The target is UPF0102 protein GXX51_04460, from bacteria.

Target sequence: MTASSKNLGAQGEELAARYLSACGYVILERNYRSPGGEIDIIAQDGAATCFIEVKTRRSLAYGQPGEHITREKRRRIIRSAISYLSKRGAAAATRACRFDVVYVIFDGATPGDEPRIELVRNAFTL

Starting antibody Fv, numbered sequentially along each chain: VH: EVQLVESGGGLVQPKGSLKLSCAASGFTFSRYLMNWVRQAPGKGLEWVARIYSKRNRYVTYYADSVKDRFTISRDDSQSMLYLQMNNLKTEDTAMYYCVRGRFDYWGQGTSVTVSS VL: DIQMTQSPASLSASVGETVTITCRASGNIDDLLAWFQQKQGKSPQLLVYNANNLADGVPSRFSGSGSGTQYSLKINSLQPEDFGSYYCQHESPVNPTFGGGTKLEIK

A model of the two together, with the target as the first chain:
């Protein structure tokens, strides 16, 4: 993977992280990697530890709310979440967990439009 | 009919502070992200800061050169954009432009000179 | 951060000529590229966004092209009002960056 092929995605993740902080999330870690997969953002929202996938698109057709995460992607996120929790001790392992999605859509139809950011809490469960 | 009118520039000593204002009219200000862009005398354009609309939770971004010294803010009820500049340096000397959205409308600018 | 390298830094041309200004990004910017014109003593004005979309009110003799890391602004049949400075910009949603500028002077 090259830096150029991931540039828009990296900018979407930065925008998402700032958006989540503005929503009251406390960012714990970004780009967590494990043998089973990756998690874009790990954050605290109140009592819950949230494992967050960021989906970045150039078109409304790909960034519609409710877009499903594939079964394979969900499985990889869950494995990485377990890996994260197992390394942080018993107190962390007993906190509520949640899986959220942030959609970042760069709709370039007019020069006046800002990117659209949509947070879906509890986008999927175990 | 879109208008952006900057004010608050002037002469200030290094390490001083200054607050710039931008009065917006002719469009629904609250729906647009807003920017500050500056231009040092005889030099090119440099983006300074950005603030998103309420829909995107007013998130802000700053150029590295001004991070932790400058604060962008907005008042949607008055259609005003602001730039609070603290700990000013001589390299902050520039014309400062209020800019709408993805840079489709620019104000006339307000001049800031930082000199002993 | 993406850096924008603009060339040439200055260019002399006559009315009626066709000129091309180029802009190179240090990484792929996915056509998120704008062009601006700044006449002496005035604020910049948007010419092109999304690499090849002409802004409202901009004459059709202006056109943008390119993809990936390489972009161009072409001005056909130069008019007296086209002289001034031109800037490219990466339209980053996080930290937009401008090229160094091209000064277009009358010959």
């Amino acid at each position: 993977m090259t830096a150029s092929s991931k540039n828009l995605g990296a900018q979407g993740e930065e925008l998402a992280a700032r958006y989540l902080s503005a929503c009251g999330y406390v960012i714990l870690e970004r780009n967590y990697r494990s043998p089973g997969g990756e998690i874009d953002i790990i954050a605290q929202d109140g009592a819950a530890t949230c494992f967050i996938e960021v989906k970045t698109r150039r078109s409304l057709a790909y960034g519609q709310p409710g877009e499903h995460i594939t079964r394979e992607k969900r499985r990889r996120i869950i494995r990485s979440a377990i890996s994260y929790l197992s390394k942080r001790g018993a107190a962390a392992a007993t906190r509520a967990c949640r899986f959220d999605v942030v959609y970042v859509i760069f709709d370039g139809a007019t020069p006046g439009d800002e990117p659209r950011i949509e947070l879906v809490r509890n986008a999927f469960t175990l | 009919e879109v208008q952006l009118v900057e004010s608050g520039g002037g002469l200030v000593q290094p390490k001083g502070s200054l607050k710039l204002s931008c009065a917006a009219s002719g469009f629904t200000f609250s729906r647009y992200l807003m920017n500050w862009v500056r231009q040092a005398p005889g030099k090119g354009l440099e983006w300074v800061a950005r603030i998103y609309s309420k829909r995107n939770r007013y998130v802000t971004y700053y150029a590295d050169s001004v991070k932790d010294r400058f604060t962008i803010s907005r008042d949607d009820s008055q259609s005003m954009l602001y730039l609070q500049m603290n700990n000013l340096k001589t390299e902050d000397t520039a014309m400062y432009y209020c800019v709408r959205g993805r840079f489709d409308y620019w104000g006339q600018g307000t001049s800031v000179t930082v000199s002993s | 951060d993406i850096q924008m390298t603009q060339s040439p830094a200055s260019l002399s041309a006559s009315v009626g000529e066709t000129v091309t200004i180029t802009c190179r990004a240090s990484g792929n910017i996915d056509d998120l590229l704008a062009w601006f014109q700044q006449k002496q003593g005035k604020s910049p004005q948007l010419l092109v966004y999304n690499a090849n979309n002409l802004a409202d009110g901009v004459p059709s003799r202006f056109s943008g092209s390119g993809s990936g890391t390489q972009y161009s602004l072409k001005i056909n049949s130069l008019q007296p009002e086209d002289f001034g400075s031109y800037y490219c910009q990466h339209e980053s949603p996080v930290n937009p960056t401008f090229g160094g500028g091209t000064k277009l002077e009358i010959k």

All structures and binding outcomes here are computed predictions, not measurements.

Problem 1. Do heavy-chain Arg55Ser and Arg57Gly bring stronger predicted binding than the baseline, the best design so far (here the starting one)?

Solution. No, predicted binding weakens greatly. In the baseline's CDR-H2, Arg55 lies against target Arg116 despite their like charges, and Arg57 rests on target Tyr19 and Cys23. The variant cannot be placed reliably, so neither change can be blamed individually. Both are dropped.

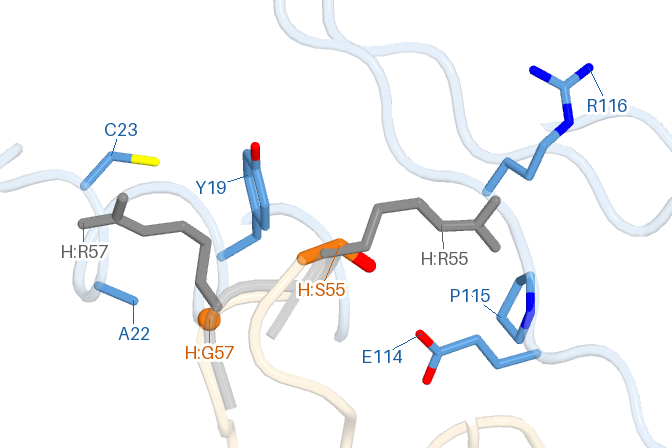
Heavy-chain Arg55Ser and Arg57Gly near target Tyr19, Cys23 and Arg116, with old side chains gray, new ones orange and target residues blue. In every panel, a dashed line is a polar contact in that particular model; the text follows the consensus of the predictions, so the two can differ.

Problem 2. What impact does heavy-chain Ser53Thr have on predicted binding strength?

Solution. It decreases. This CDR-H2 serine hydrogen-bonds to target Glu114 through both backbone and side chain. Threonine keeps both bonds and adds packing, so the contacts do not explain the decline. Serine stays.

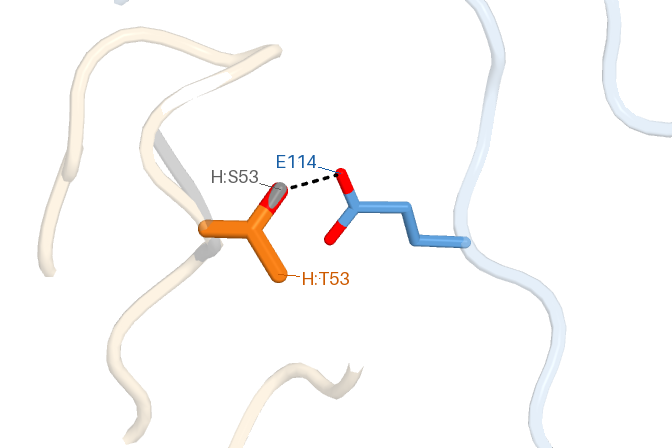
Heavy-chain Ser53Thr beside target Glu114.

Problem 3. Up, down or flat: predicted binding after heavy-chain Leu33Lys with light-chain Leu32Glu, Ser92Thr and Val94Glu?

Solution. Far down. Originally, heavy-chain Leu33 meets target Glu114. In the light chain, Leu32 leans on target Arg58, Ser92 hydrogen-bonds to target Gln11, and Val94 touches target Gln11 and Glu14. Charging three nonpolar contact residues may be costly, but the variant has no dependable pose to confirm this. None is kept.

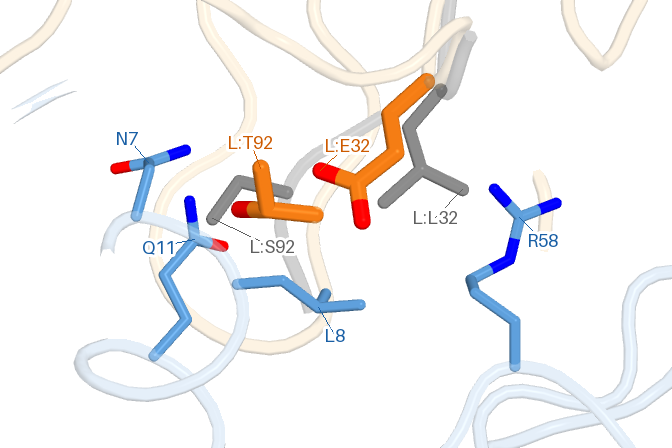
Light-chain Leu32Glu and Ser92Thr, laid onto the earlier design's pose, near target Leu8, Gln11 and Arg58.

Problem 4. Might heavy-chain Arg57Gly alone be expected to bind more poorly?

Solution. Yes, poorer binding is expected. Arginine covers Tyr19 and Cys23 on a target helix, whereas glycine only grazes Tyr19 and Ala22. This largely nonpolar patch probably needs a side chain over it, so glycine is set aside.

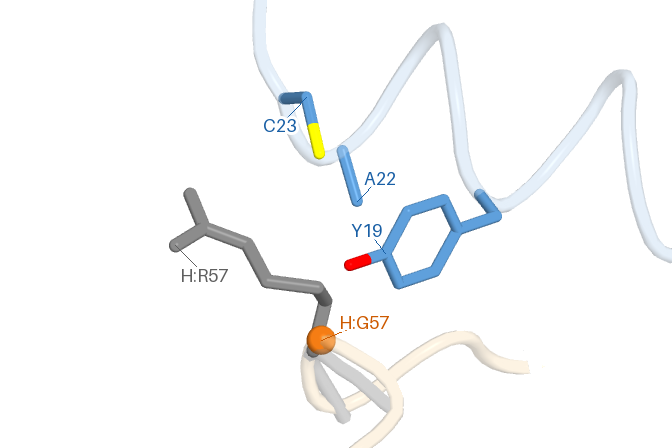
Heavy-chain Arg57Gly facing target Tyr19, Ala22 and Cys23.

Problem 5. Does pairing heavy-chain Leu33Phe with Arg57Gly strengthen modelled binding?

Solution. No, it weakens. In CDR-H1, Phe33 keeps leucine's contact with target Glu114, adds a backbone hydrogen bond to it and reaches target Pro115. Gly57 again leaves the helix patch mostly uncovered. Any benefit from the ring apparently fails to offset that, and the baseline stands.

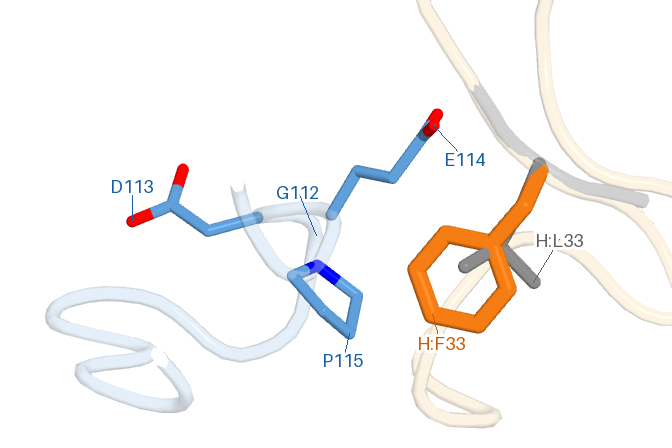
Heavy-chain Leu33Phe beside target Gly112, Asp113, Glu114 and Pro115.

Problem 6. How do heavy-chain Tyr52Leu and Arg55Ser affect computed binding strength?

Solution. It decreases. Tyr52, in CDR-H2, spans target Leu15, Glu114 and Pro115, but leucine reaches only Glu114. Ser55 removes the like-charge encounter with target Arg116, along with the packing there. Losing the ring is a plausible cause, though the changes are not separated. Both are discarded.

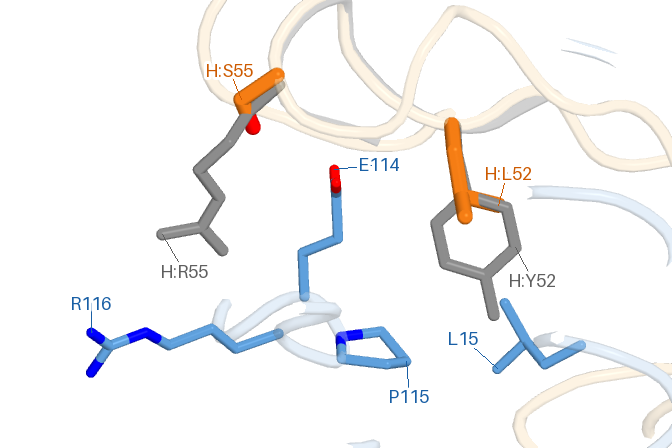
Heavy-chain Tyr52Leu and Arg55Ser near target Leu15, Glu114, Pro115 and Arg116.

Problem 7. Is predicted binding up, down or flat after light-chain Val94Phe?

Solution. Sharply down. The CDR-L3 valine sits against target Gln11 and Glu14, while the phenylalanine variant finds no trustworthy pose. Space against this helix may be too tight for a ring. Valine remains.

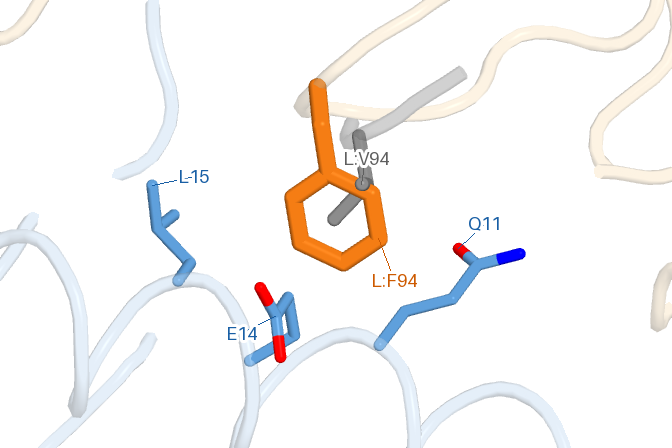
Light-chain Val94Phe facing target Gln11, Glu14 and Leu15.

Problem 8. Should heavy-chain Tyr32His be expected to bind more poorly?

Solution. No, predicted binding is similar. The smaller CDR-H1 ring loosens its contact with target Gly112, and heavy-chain Arg102 stops packing against target Pro111. New light-chain contacts, from Asp30 to target Leu8 and from Tyr49 to the backbone of target Ala109, may compensate. The baseline is unchanged.

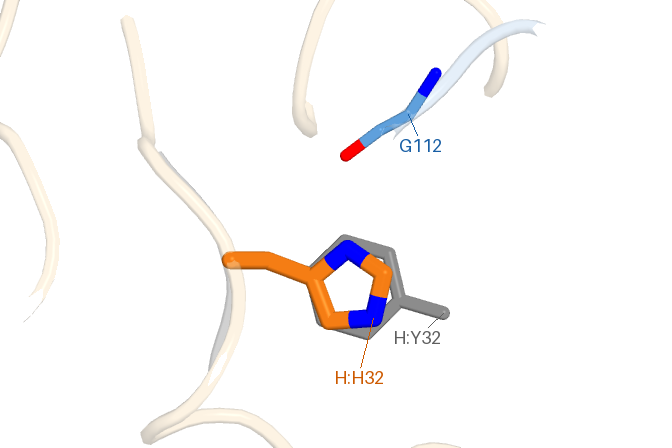
Heavy-chain Tyr32His beside target Gly112.

Problem 9. Do heavy-chain Leu33Trp and light-chain Glu91Ser bring stronger predicted binding?

Solution. Yes, they do. Where Leu33 met only target Glu114, tryptophan lies along target Asp113, Glu114 and Pro115. It hydrogen-bonds to the backbone of target Gly112, and its own backbone bonds to Glu114. Indole offers both a broad face and an NH donor, which seems to suit this loop. In CDR-L3, Glu91 had no steady contact, and serine just brushes target Phe106. Credit cannot be divided, and the pair becomes the baseline.

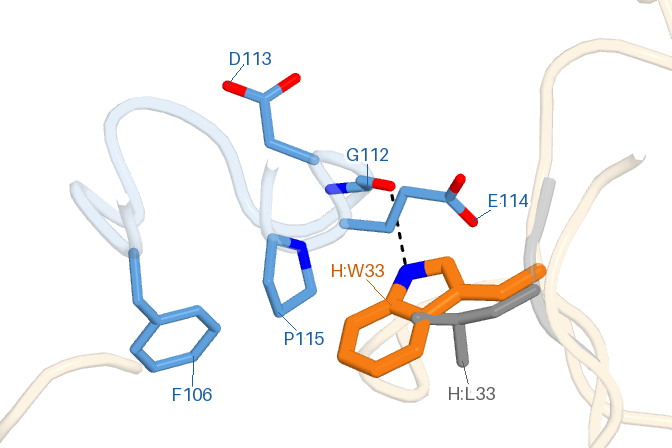
Heavy-chain Leu33Trp along target Gly112, Asp113, Glu114 and Pro115.

Problem 10. What does light-chain Pro93Tyr do to modelled binding strength?

Solution. It increases. The CDR-L3 proline touched target Gln11, Leu15 and Phe106. Tyrosine packs against target Leu8, Phe106 and Pro115 and makes a backbone hydrogen bond to Gln11, while light-chain Ser92 loses its own bond to that residue. The ring probably helps by bridging nonpolar groups on the target's helix and loops. Tyr93 joins the baseline.

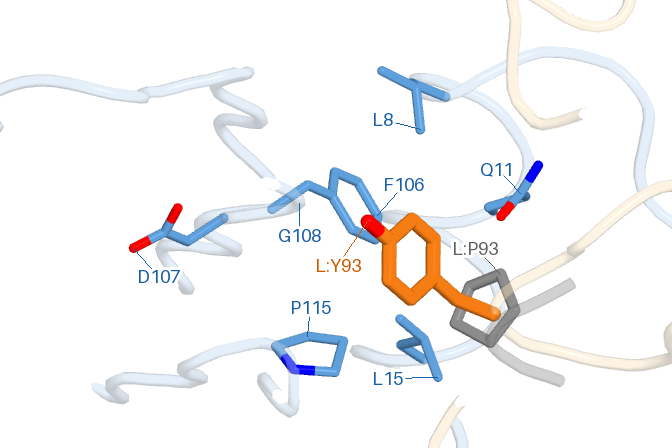
Light-chain Pro93Tyr among target Leu8, Gln11, Phe106 and Pro115.

Problem 11. Up, down or flat: computed binding after heavy-chain Arg31Asp and Arg57Leu with light-chain Ala55Glu and Asn95Ser?

Solution. Up. In the heavy chain, Arg31 hardly reached target Glu114, whereas Asp31 packs against target Pro111. Leu57 gives up target Cys23 but still covers Tyr19 and Ala22, a reasonable match for a nonpolar side chain. Neither new light-chain residue makes steady contact. Around the target loop, heavy-chain Tyr32 gains Pro111 and Trp33 gains packing with Gly112, while Arg102 loses Pro111. No single change can be credited, and all four carry forward.

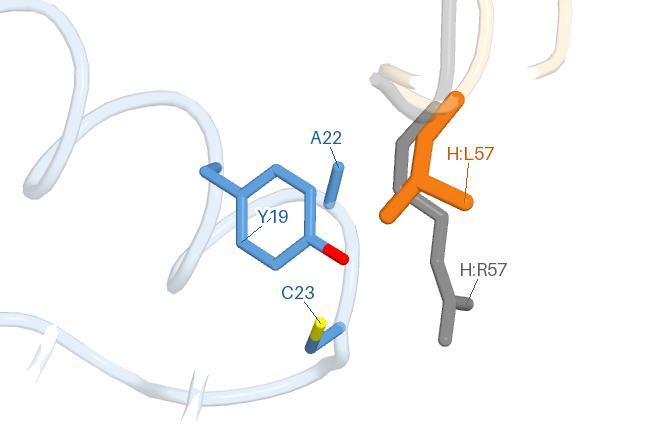
Heavy-chain Arg57Leu facing target Tyr19, Ala22 and Cys23.

Problem 12. Might heavy-chain Tyr52Leu with light-chain Asn28Leu, Asp30Ser and Ser92Phe be expected to bind more poorly?

Solution. Yes, poorer binding is expected. Heavy-chain Leu52 again loses target Leu15 and Pro115. In the light chain, Ser30 keeps the backbone bond to target Arg58 but lacks aspartate's hydrogen bond to the backbone of target Leu8. Position 28 stays marginal, and Phe92 adds packing with target Ser5, Lys6 and Gln11. The losses seem to outweigh that addition, and all four are dropped.

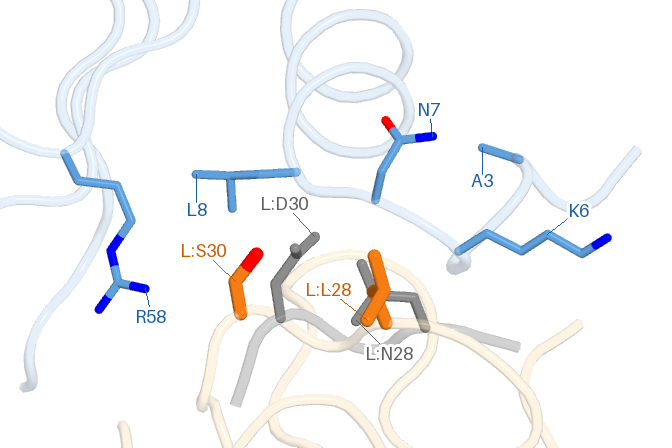
Light-chain Asp30Ser and Asn28Leu near target Lys6, Asn7, Leu8 and Arg58.

Problem 13. Do heavy-chain Asp31Gly, Arg55Ala and Gly101Glu with light-chain Tyr93Phe strengthen predicted binding?

Solution. No, it weakens greatly, and the pose shifts. Heavy-chain positions 31 and 55 lose target Pro111 and Thr110, respectively, and light-chain Phe93 no longer packs against target Leu8. In CDR-H3, where glycine only skimmed target Gly112, Glu101 brings a negative charge close to target Asp113 and Glu114. Repulsion may contribute, though it is not isolated. The baseline holds.

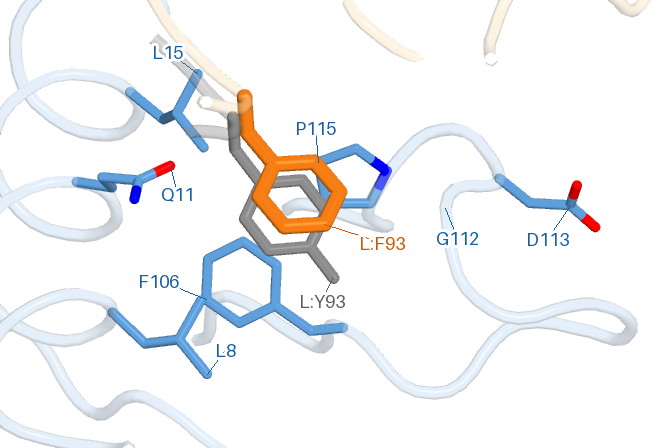
Light-chain Tyr93Phe among target Leu8, Gln11, Phe106 and Pro115.

Problem 14. What impact does heavy-chain Tyr32His have on the current baseline's predicted binding?

Solution. It is essentially unaffected. Tyrosine touches target Pro111 and Gly112, and histidine keeps only Pro111. As in trial 8, the Gly112 contact appears dispensable. The change is not adopted.

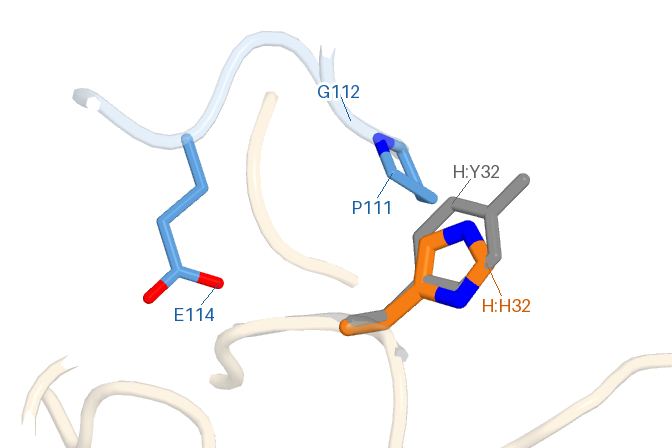
Heavy-chain Tyr32His beside target Pro111 and Gly112.

Problem 15. Is modelled binding up, down or flat after heavy-chain Arg102Lys and light-chain Gly27Leu?

Solution. Flat. In CDR-H3, lysine retains arginine's positive charge and its contact with target Gly112, but loses target Asp113. In CDR-L1, glycine scarcely met target Ala3, while leucine rests on target Asn7. Light-chain Ile2 also loses target Lys6. These exchanges may cancel or matter little, and neither change is kept.

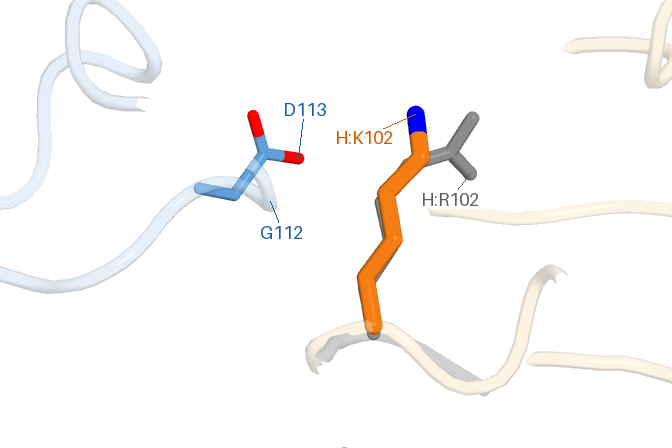
Heavy-chain Arg102Lys beside target Gly112 and Asp113.

Problem 16. Might heavy-chain Tyr52Phe with Leu57Val be expected to bind more poorly?

Solution. No, binding should be similar. Phe52 preserves the packing with target Leu15, Glu114 and Pro115, suggesting that the ring matters more than the hydroxyl. Val57, like leucine, covers target Tyr19 and Ala22. The baseline stays.

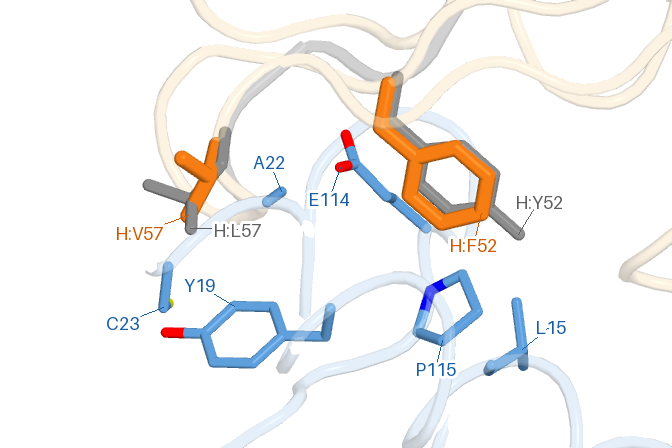
Heavy-chain Tyr52Phe and Leu57Val near target Leu15, Tyr19, Ala22, Glu114 and Pro115.

The best design is that of trial 11, with a confidently modelled interface and far better predicted binding than the start. It carries heavy-chain Arg31Asp, Leu33Trp and Arg57Leu, and light-chain Ala55Glu, Glu91Ser, Pro93Tyr and Asn95Ser.

Final sequence: VH: EVQLVESGGGLVQPKGSLKLSCAASGFTFSDYWMNWVRQAPGKGLEWVARIYSKRNLYVTYYADSVKDRFTISRDDSQSMLYLQMNNLKTEDTAMYYCVRGRFDYWGQGTSVTVSS VL: DIQMTQSPASLSASVGETVTITCRASGNIDDLLAWFQQKQGKSPQLLVYNANNLEDGVPSRFSGSGSGTQYSLKINSLQPEDFGSYYCQHSSYVSPTFGGGTKLEIK

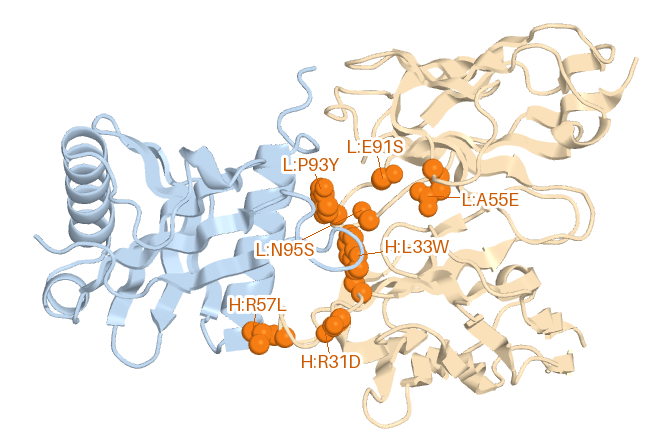
The whole final complex, with the target pale blue, the binder pale orange and side chains that differ from the start as orange spheres.

The predictions favor aromatic rings against the target's Pro111–Pro115 loop and its nonpolar neighbors: tryptophan at heavy-chain 33, tyrosine or phenylalanine at heavy-chain 52, and tyrosine at light-chain 93, the only improvement traced to a single change. Heavy-chain Ser53 and Asn56 supply hydrogen bonds to target Glu114. Along the target helix, they favor a modest nonpolar side chain at heavy-chain 57 and compact valine at light-chain 94, while the untested heavy-chain Val59, Thr60 and Tyr61 hold target Arg18.

They argue against threonine at heavy-chain 53, glycine at heavy-chain 57 and phenylalanine at light-chain 94. Less certainly, since these came in groups, they disfavor leucine at heavy-chain 52, charges replacing nonpolar contacts, and an acidic heavy-chain 101 beside target Asp113 and Glu114.